A phenylalanine on a loop, with a second one right beside it, marks the site that this nanobody is modelled to cover on a DUF192 domain-containing protein from Bacillus.

The target sequence is: MKLLNTANGIVVAERITNAHSFFSRLKGLMFTRAFPAGSALHIQPCRSIHTFFMNYAIDVVFVDSHFEVVAVLENMQPKRVSKVYSEAASAIELPAGTIERTGINPGMILTRIRRGGNDL

The starting nanobody is: QVQLVESGGGLVQPGGSLRLSCVDSRSIVSTSVLNWYRQAPGKERELVAALAPFGRTDYADSVKGRFTISRDNAKNTVYLQMRDLKPEDTAVYYCNLFDLERSEPSPWGQGTQVTVSS

Computed backbone of the complex, before any changes:
């Protein structure tokens, strides 16, 4: 599954994976040495992100149930916790710099698409 | 309503020790990232210590080797053992639990004052 910014047609991530289970969310905290290029992690449900135990910055995109962008955090530093975004249904973690490179702003709609058949 | 109650603060001389406690009414200590923060007057709240459910810890550089975060799941309690206290440790200390199932922090409690003065 790729992640696409529908407002401008730019691919945000070549691979988006889900962290819905307790273990998947915990594993993401403890074992990542670097965030893989072209990857995204979708955390659901989620209204707040923390960077405890991390050694690198990330970008975070909060979305509602329709994948409309509620808020963005660029270059969120290690050892931080975000405020609670009451309108968010989930969050997408991205490599630092992705939001700027792909032009993601509040109000835009993101979408997940199958890899292979339809490149946009 | 979720409530965290911090206690164990007080006035102590440099080099002294204190143990802070934090009781959580929700019984989620075993499945949360447990945290201690502090806030000195005129400064932003800063992370002091974090403890993951499986025991991984992280500490601010300024307290590493002097402070120890721990928990007692049966009592729904988080601890911060502080040793070799310094004047720069003077702050209001807050605990917080980040609920990994809901991906959100607990509301802040009132905190407990630690004052280190010669």
């Amino acid at each position: 599954m790729k992640l696409l910014n529908t407002a401008n047609g730019i691919v945000v991530a070549e691979r988006i994976t889900n962290a819905h289970s307790f273990f998947s969310r915990l594993k993401g905290l403890m074992f990542t040495r670097a965030f893989p290029a072209g990857s995204a992690l979708h955390i659901q449900p989620c209204r707040s992100i923390h960077t405890f135990f991390m050694n690198y910055a990330i970008d975070v995109v909060f979305v509602d149930s329709h994948f409309e962008v509620v808020a963005v955090l660029e270059n969120m530093q290690p050892k931080r916790v975000s405020k609670v975004y009451s309108e968010a249904a989930s969050a997408i973690e991205l490599p630092a710099g992705t939001i700027e490179r792909t032009g993601i702003n509040p109000g835009m709609i993101l979408t997940r698409i199958r890899r292979g058949g339809n490149d946009l | 309503q979720v409530q965290l109650v911090e206690s164990g603060g007080g006035l102590v001389q440099p080099g002294g020790s204190l143990r802070l406690s934090c009781v959580d009414s929700r019984s989620i200590v075993s499945t949360s990232v447990l945290n201690w923060y502090r806030q000195a007057p005129g400064k932003e709240r800063e992370l002091v210590a974090a403890l993951a459910p499986f025991g991984r810890t992280d500490y601010a550089d300024s307290v590493k080797g002097r402070f120890t975060i721990s928990r007692d799941n049966a009592k729904n309690t988080v601890y911060l053992q502080m040793r070799d206290l310094k004047p720069e440790d003077t702050a209001v200390y807050y605990c917080n639990l980040f609920d990994l199932e809901r991906s959100e922090p607990s509301p802040w409690g009132q905190g407990t004052q630690v004052t280190v003065s010669s």

Every structure and binding outcome here is computed, and none is measured. Numbering runs sequentially along each chain, with no antibody scheme, and residues belong to the nanobody unless marked as the target's. Each variant is compared with the parent sequence, the best so far, and its swaps carry forward only if it comes out ahead.

What does A50E+L100W+P105A do to the starting design?

It is predicted to bind far more weakly. In the parent sequence, A50 lies against target F53, L100 against target F22 and P105 against target V84. The variant has no reliable placement. A buried charge or an oversized ring could be responsible, but the swaps cannot be separated.

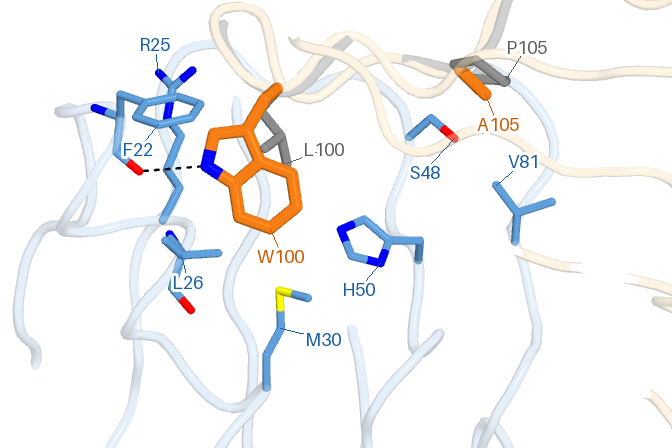
L100W+P105A near target F22, H50 and V81, with old side chains gray, new ones orange and target residues blue. Here and below, any dashes link polar atoms that lie close in one sampled model; the text goes by what most predictions agree on, which may be fewer bonds.

How does V33K+D58E fare?

This pair falls far behind in the prediction. V33 in CDR1 normally touches target F52 and F53, while D58 in CDR2 forms a salt bridge with target K79. No convincing complex emerges, plausibly because lysine brings a charge against two aromatic rings.

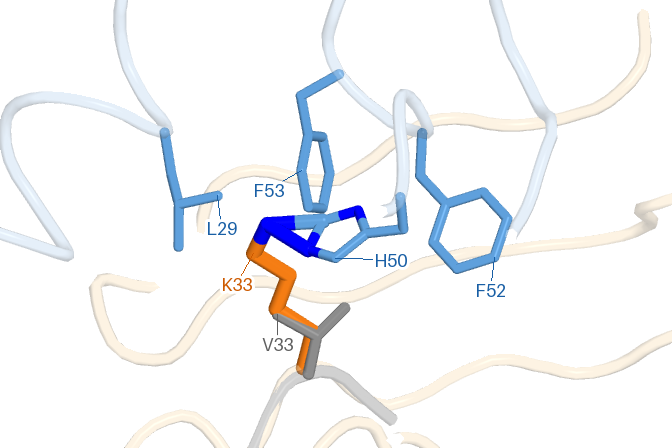
V33K beside target H50, F52 and F53.

What about D58T+Y59G+L100T?

The variant is predicted to bind better and becomes the parent sequence. T58 gives up the salt bridge but touches target F52 as well as F53. G59 keeps the hydrogen bond to target K79, which needs only its backbone. T100 stays against target F22 but loses a backbone hydrogen bond to target R25. Covering the aromatic pair may matter more than the lost polar contacts.

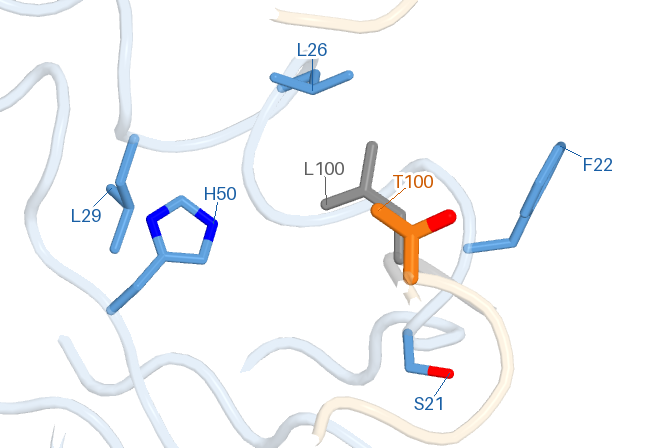
L100T near target S21, F22 and H50.

What follows from T57I+T100A?

These swaps are predicted to diminish binding. T57 only grazes target F53, whereas T100 in CDR3 rests on target F22. Alanine may be too small to preserve that contact, though the modelled arrangement is too uncertain to tell.

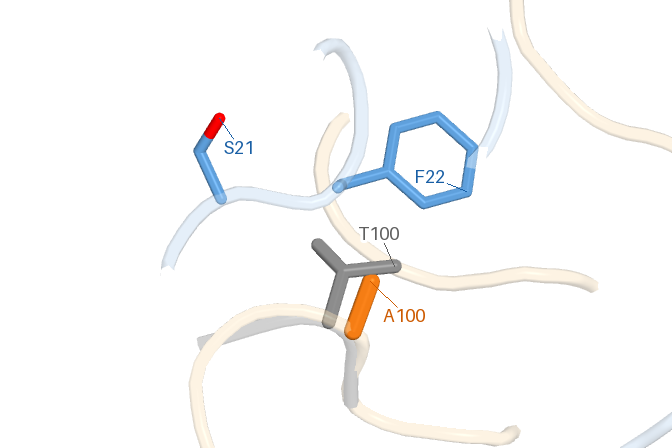
T100A beside target S21 and F22.

How does P53R+T58L+F98Y compare?

Predicted binding is much worse, with no dependable pose. In the parent sequence, P53 meets target L26, T58 meets target F52 and F53, and F98 nestles among target S48, I49, H50 and V81. All three replacements are larger, so crowding is one possible cause.

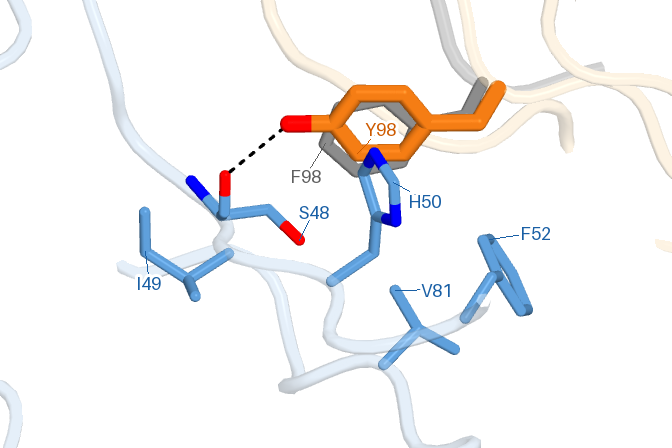
F98Y among target S48, I49, H50 and V81.

What happens with A50L+T100A+S103N?

The nanobody is predicted to bind much more weakly. Before the swaps, A50 sits against target F52 and F53, T100 touches target F22, and S103 hydrogen-bonds to target S48. The new contacts cannot be read with confidence. Both variants that enlarge A50 fare badly, which suggests limited room there.

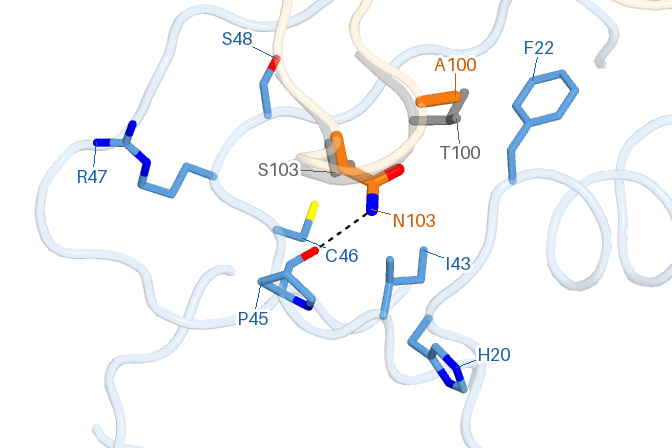
S103N+T100A near target F22, C46 and S48.

Where does F54W+T100Y+R102L land?

It comes out behind in the prediction. W54 leaves target F23 and L26 for target R25. Y100 loses target F22, instead touching target R25 and hydrogen-bonding to target S21 and H50, while position 102 stays peripheral. R56 gains a hydrogen bond to target G28, but framework Y37 loses target F52. The new bonds apparently do not repay the lost hydrophobic packing.

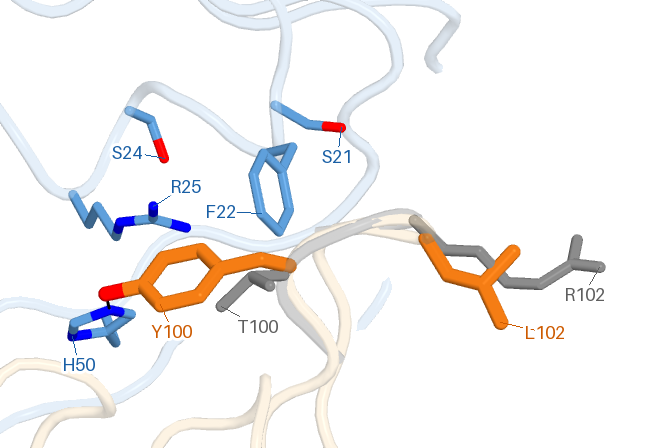
T100Y+R102L near target S21, F22, R25 and H50.

What is the effect of R56I+S103R?

Predicted binding is about the same. I56 keeps target F53 but loses target F31 and the hydrogen bond to target M30. R103 retains backbone pairing with target S48 and reaches target I43 and P45. Elsewhere, V33 and A52 gain target F22 while F54 loses target L26, so gains and losses may cancel.

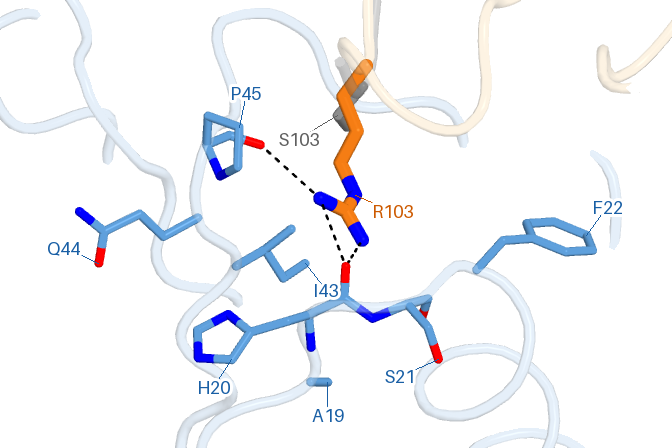
S103R near target I43, Q44 and P45.

And F54I+R56Q+E101Q?

The prediction puts it level with the parent sequence. I54 covers target F23 and L26 as phenylalanine does, Q56 loses arginine's firm contacts, and position 101 remains marginal. V33 and A52 again pick up target F22, perhaps offsetting the loss at 56.

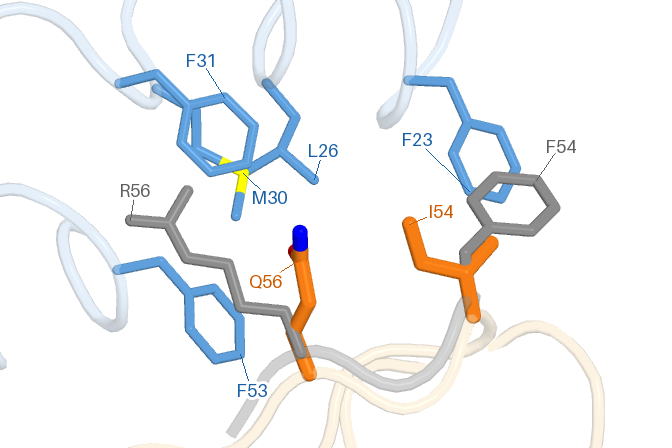
R56Q+F54I near target F23, L26, M30 and F31.

What does F54G+S103N change?

This variant is predicted to bind more tightly, and both swaps stay. G54 lets go of target F23 and L26, while V33 and A52 gain target F22. N103 keeps the backbone pairing with target S48, extends it to target R47 and hydrogen-bonds to the backbone of target P45. Asparagine's amide suits exposed backbone, though glycine's flexibility may also contribute. The earlier setback involving S103N therefore probably reflects its companion swaps.

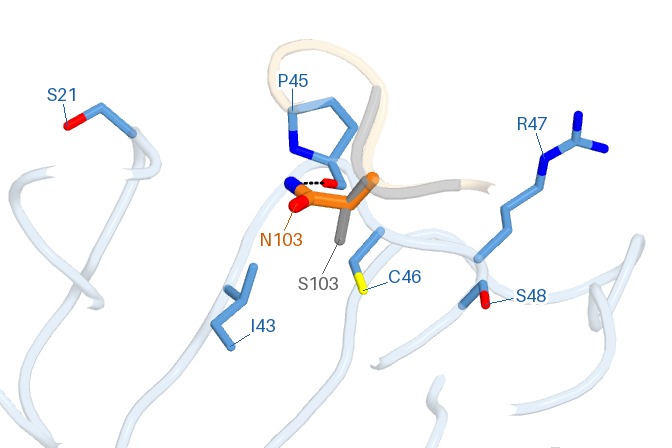
S103N alongside target P45, C46, R47 and S48.

How does N35T+R102K turn out?

It comes out ahead in the prediction and is carried forward. T35 touches target F52 as asparagine does, and K102, like arginine, only brushes target P45, C46 and R47. Y37 and T58 actually lose target F52, so the contacts do not explain the gain.

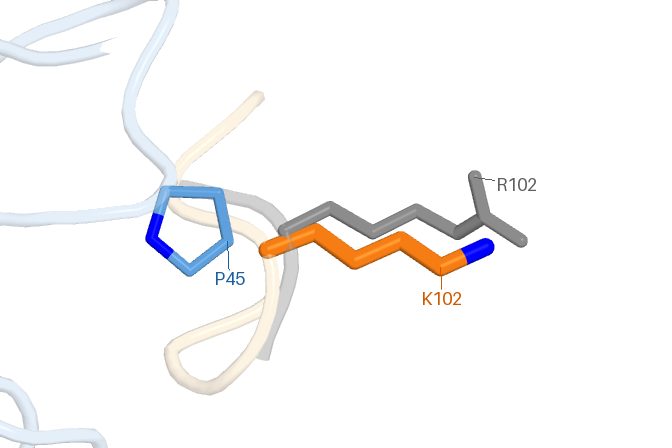
R102K near target P45.

What comes of T58M+G59D?

Binding is essentially unchanged in the prediction. M58 keeps target F53 and reaches target K79, but D59 loses the backbone hydrogen bond to that lysine and forms no salt bridge in return. With F98 gaining target F52, the trade appears even.

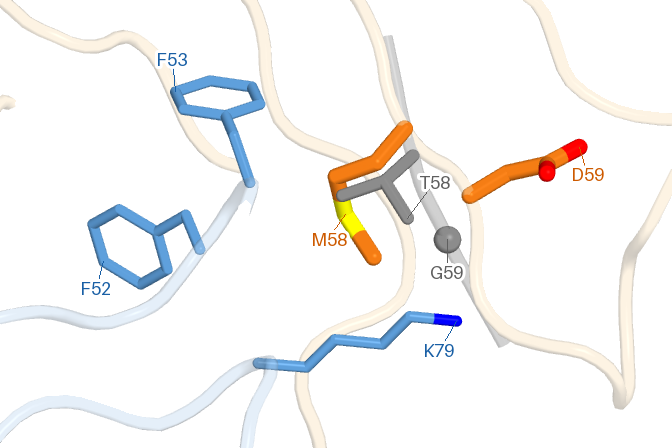
T58M+G59D near target F52, F53 and K79.

How does the design respond to V33I+R56W?

The pair is predicted to boost binding and joins the parent sequence. One carbon larger than valine, I33 keeps target F52 and F53 and adds target F22 and H50. Position 56 moves from target L29 and F53 to target L26 and F31, a hydrophobic surface suited to tryptophan. Y37 and T58 regain target F52, and Y37 also meets target V81. Fuller nonpolar packing is the likely reason, though neither swap is tested alone.

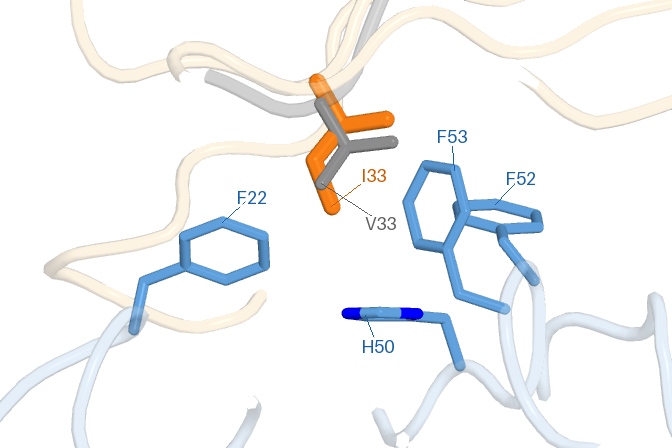
V33I among target F22, H50, F52 and F53.

What does T58D+G59Y+E101D do?

It is predicted to bind worse. D58 restores the salt bridge with target K79 and hydrogen-bonds to the backbone of target F53, but both it and F98 lose target F52. Y59 keeps its backbone bond, and D101 stays marginal. As in the earlier variant with the reverse swaps at 58 and 59, packing seems to outweigh the salt bridge.

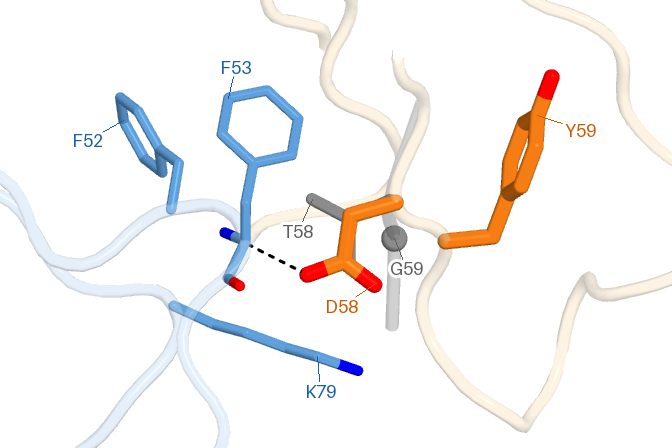
T58D+G59Y beside target F52, F53 and K79.

How about I33M+T58Q?

Far weaker binding is predicted. M33 holds the three target phenylalanines but loses target H50. Q58 gains target K79 and a hydrogen bond to the backbone of target F53, while it and F98 lose target F52. Long, flexible side chains may fit here less snugly than compact, branched ones.

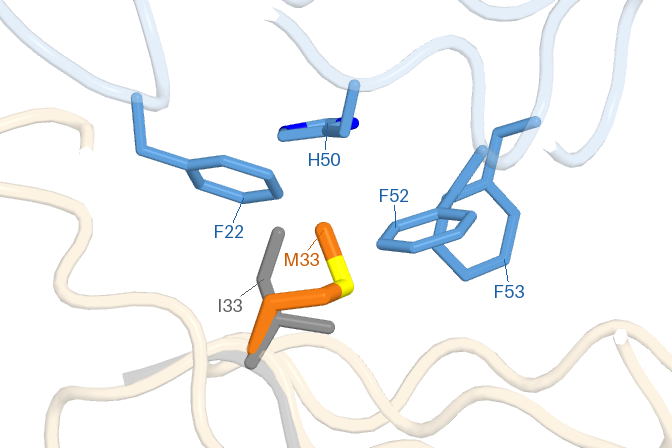
I33M among target F22, H50, F52 and F53.

What results from V29F+P105L?

The variant is predicted to bind better, and both swaps are kept. Position 29 makes no lasting target contact before or after. L105 rests on target V81 where proline meets target V84; E104 takes over that contact, and N103 gains target I43. CDR3 may be settling more closely, though an indirect effect of F29 is possible.

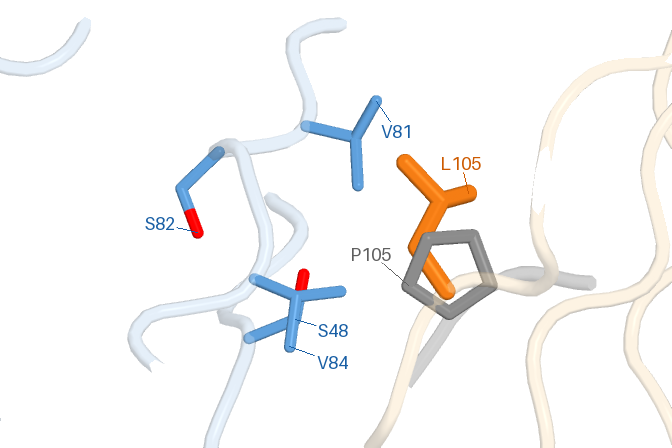
P105L near target S48, V81 and V84.

Which design is best overall?

That last variant is, and it is predicted to bind far better than the start. It carries V29F+V33I+N35T+F54G+R56W+D58T+Y59G+L100T+R102K+S103N+P105L.

Its sequence is: QVQLVESGGGLVQPGGSLRLSCVDSRSIFSTSILTWYRQAPGKERELVAALAPGGWTTGADSVKGRFTISRDNAKNTVYLQMRDLKPEDTAVYYCNLFDTEKNELSPWGQGTQVTVSS

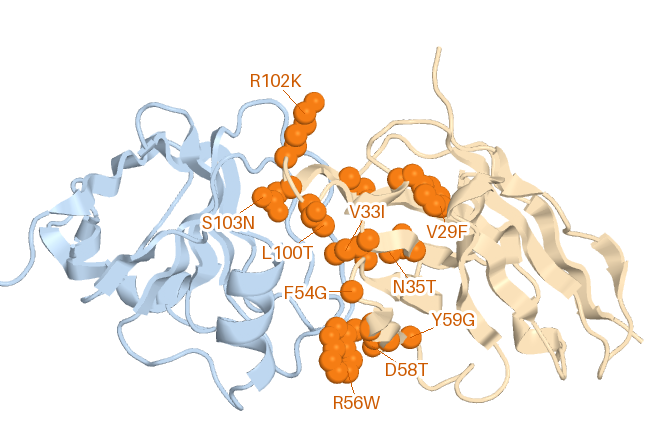
The final complex, with the target pale blue, the nanobody pale orange and side chains that differ from the start as orange spheres.

What does this target want from a binder?

The predictions favor close packing around target F22, H50, F52 and F53. That comes from a branched hydrophobe at 33, small residues at 50 and 52, threonines at 35, 58 and 100, and phenylalanine at 98, supported by framework Y37 and L47. Nearby, hydrophobic W56 and L105 cover target L26 and V81.

The favored polar contacts are mostly backbone hydrogen bonds, from N103 along target P45 to S48 and from G59 to target K79. Salt bridges join E104 to target R47 and D61 to target K79.

Although every swap comes in combination, the predictions argue against charge at 33 or 50, bulk at 50 or 100, alanine at 100, and trading contact with target F52 for extra polar bonds.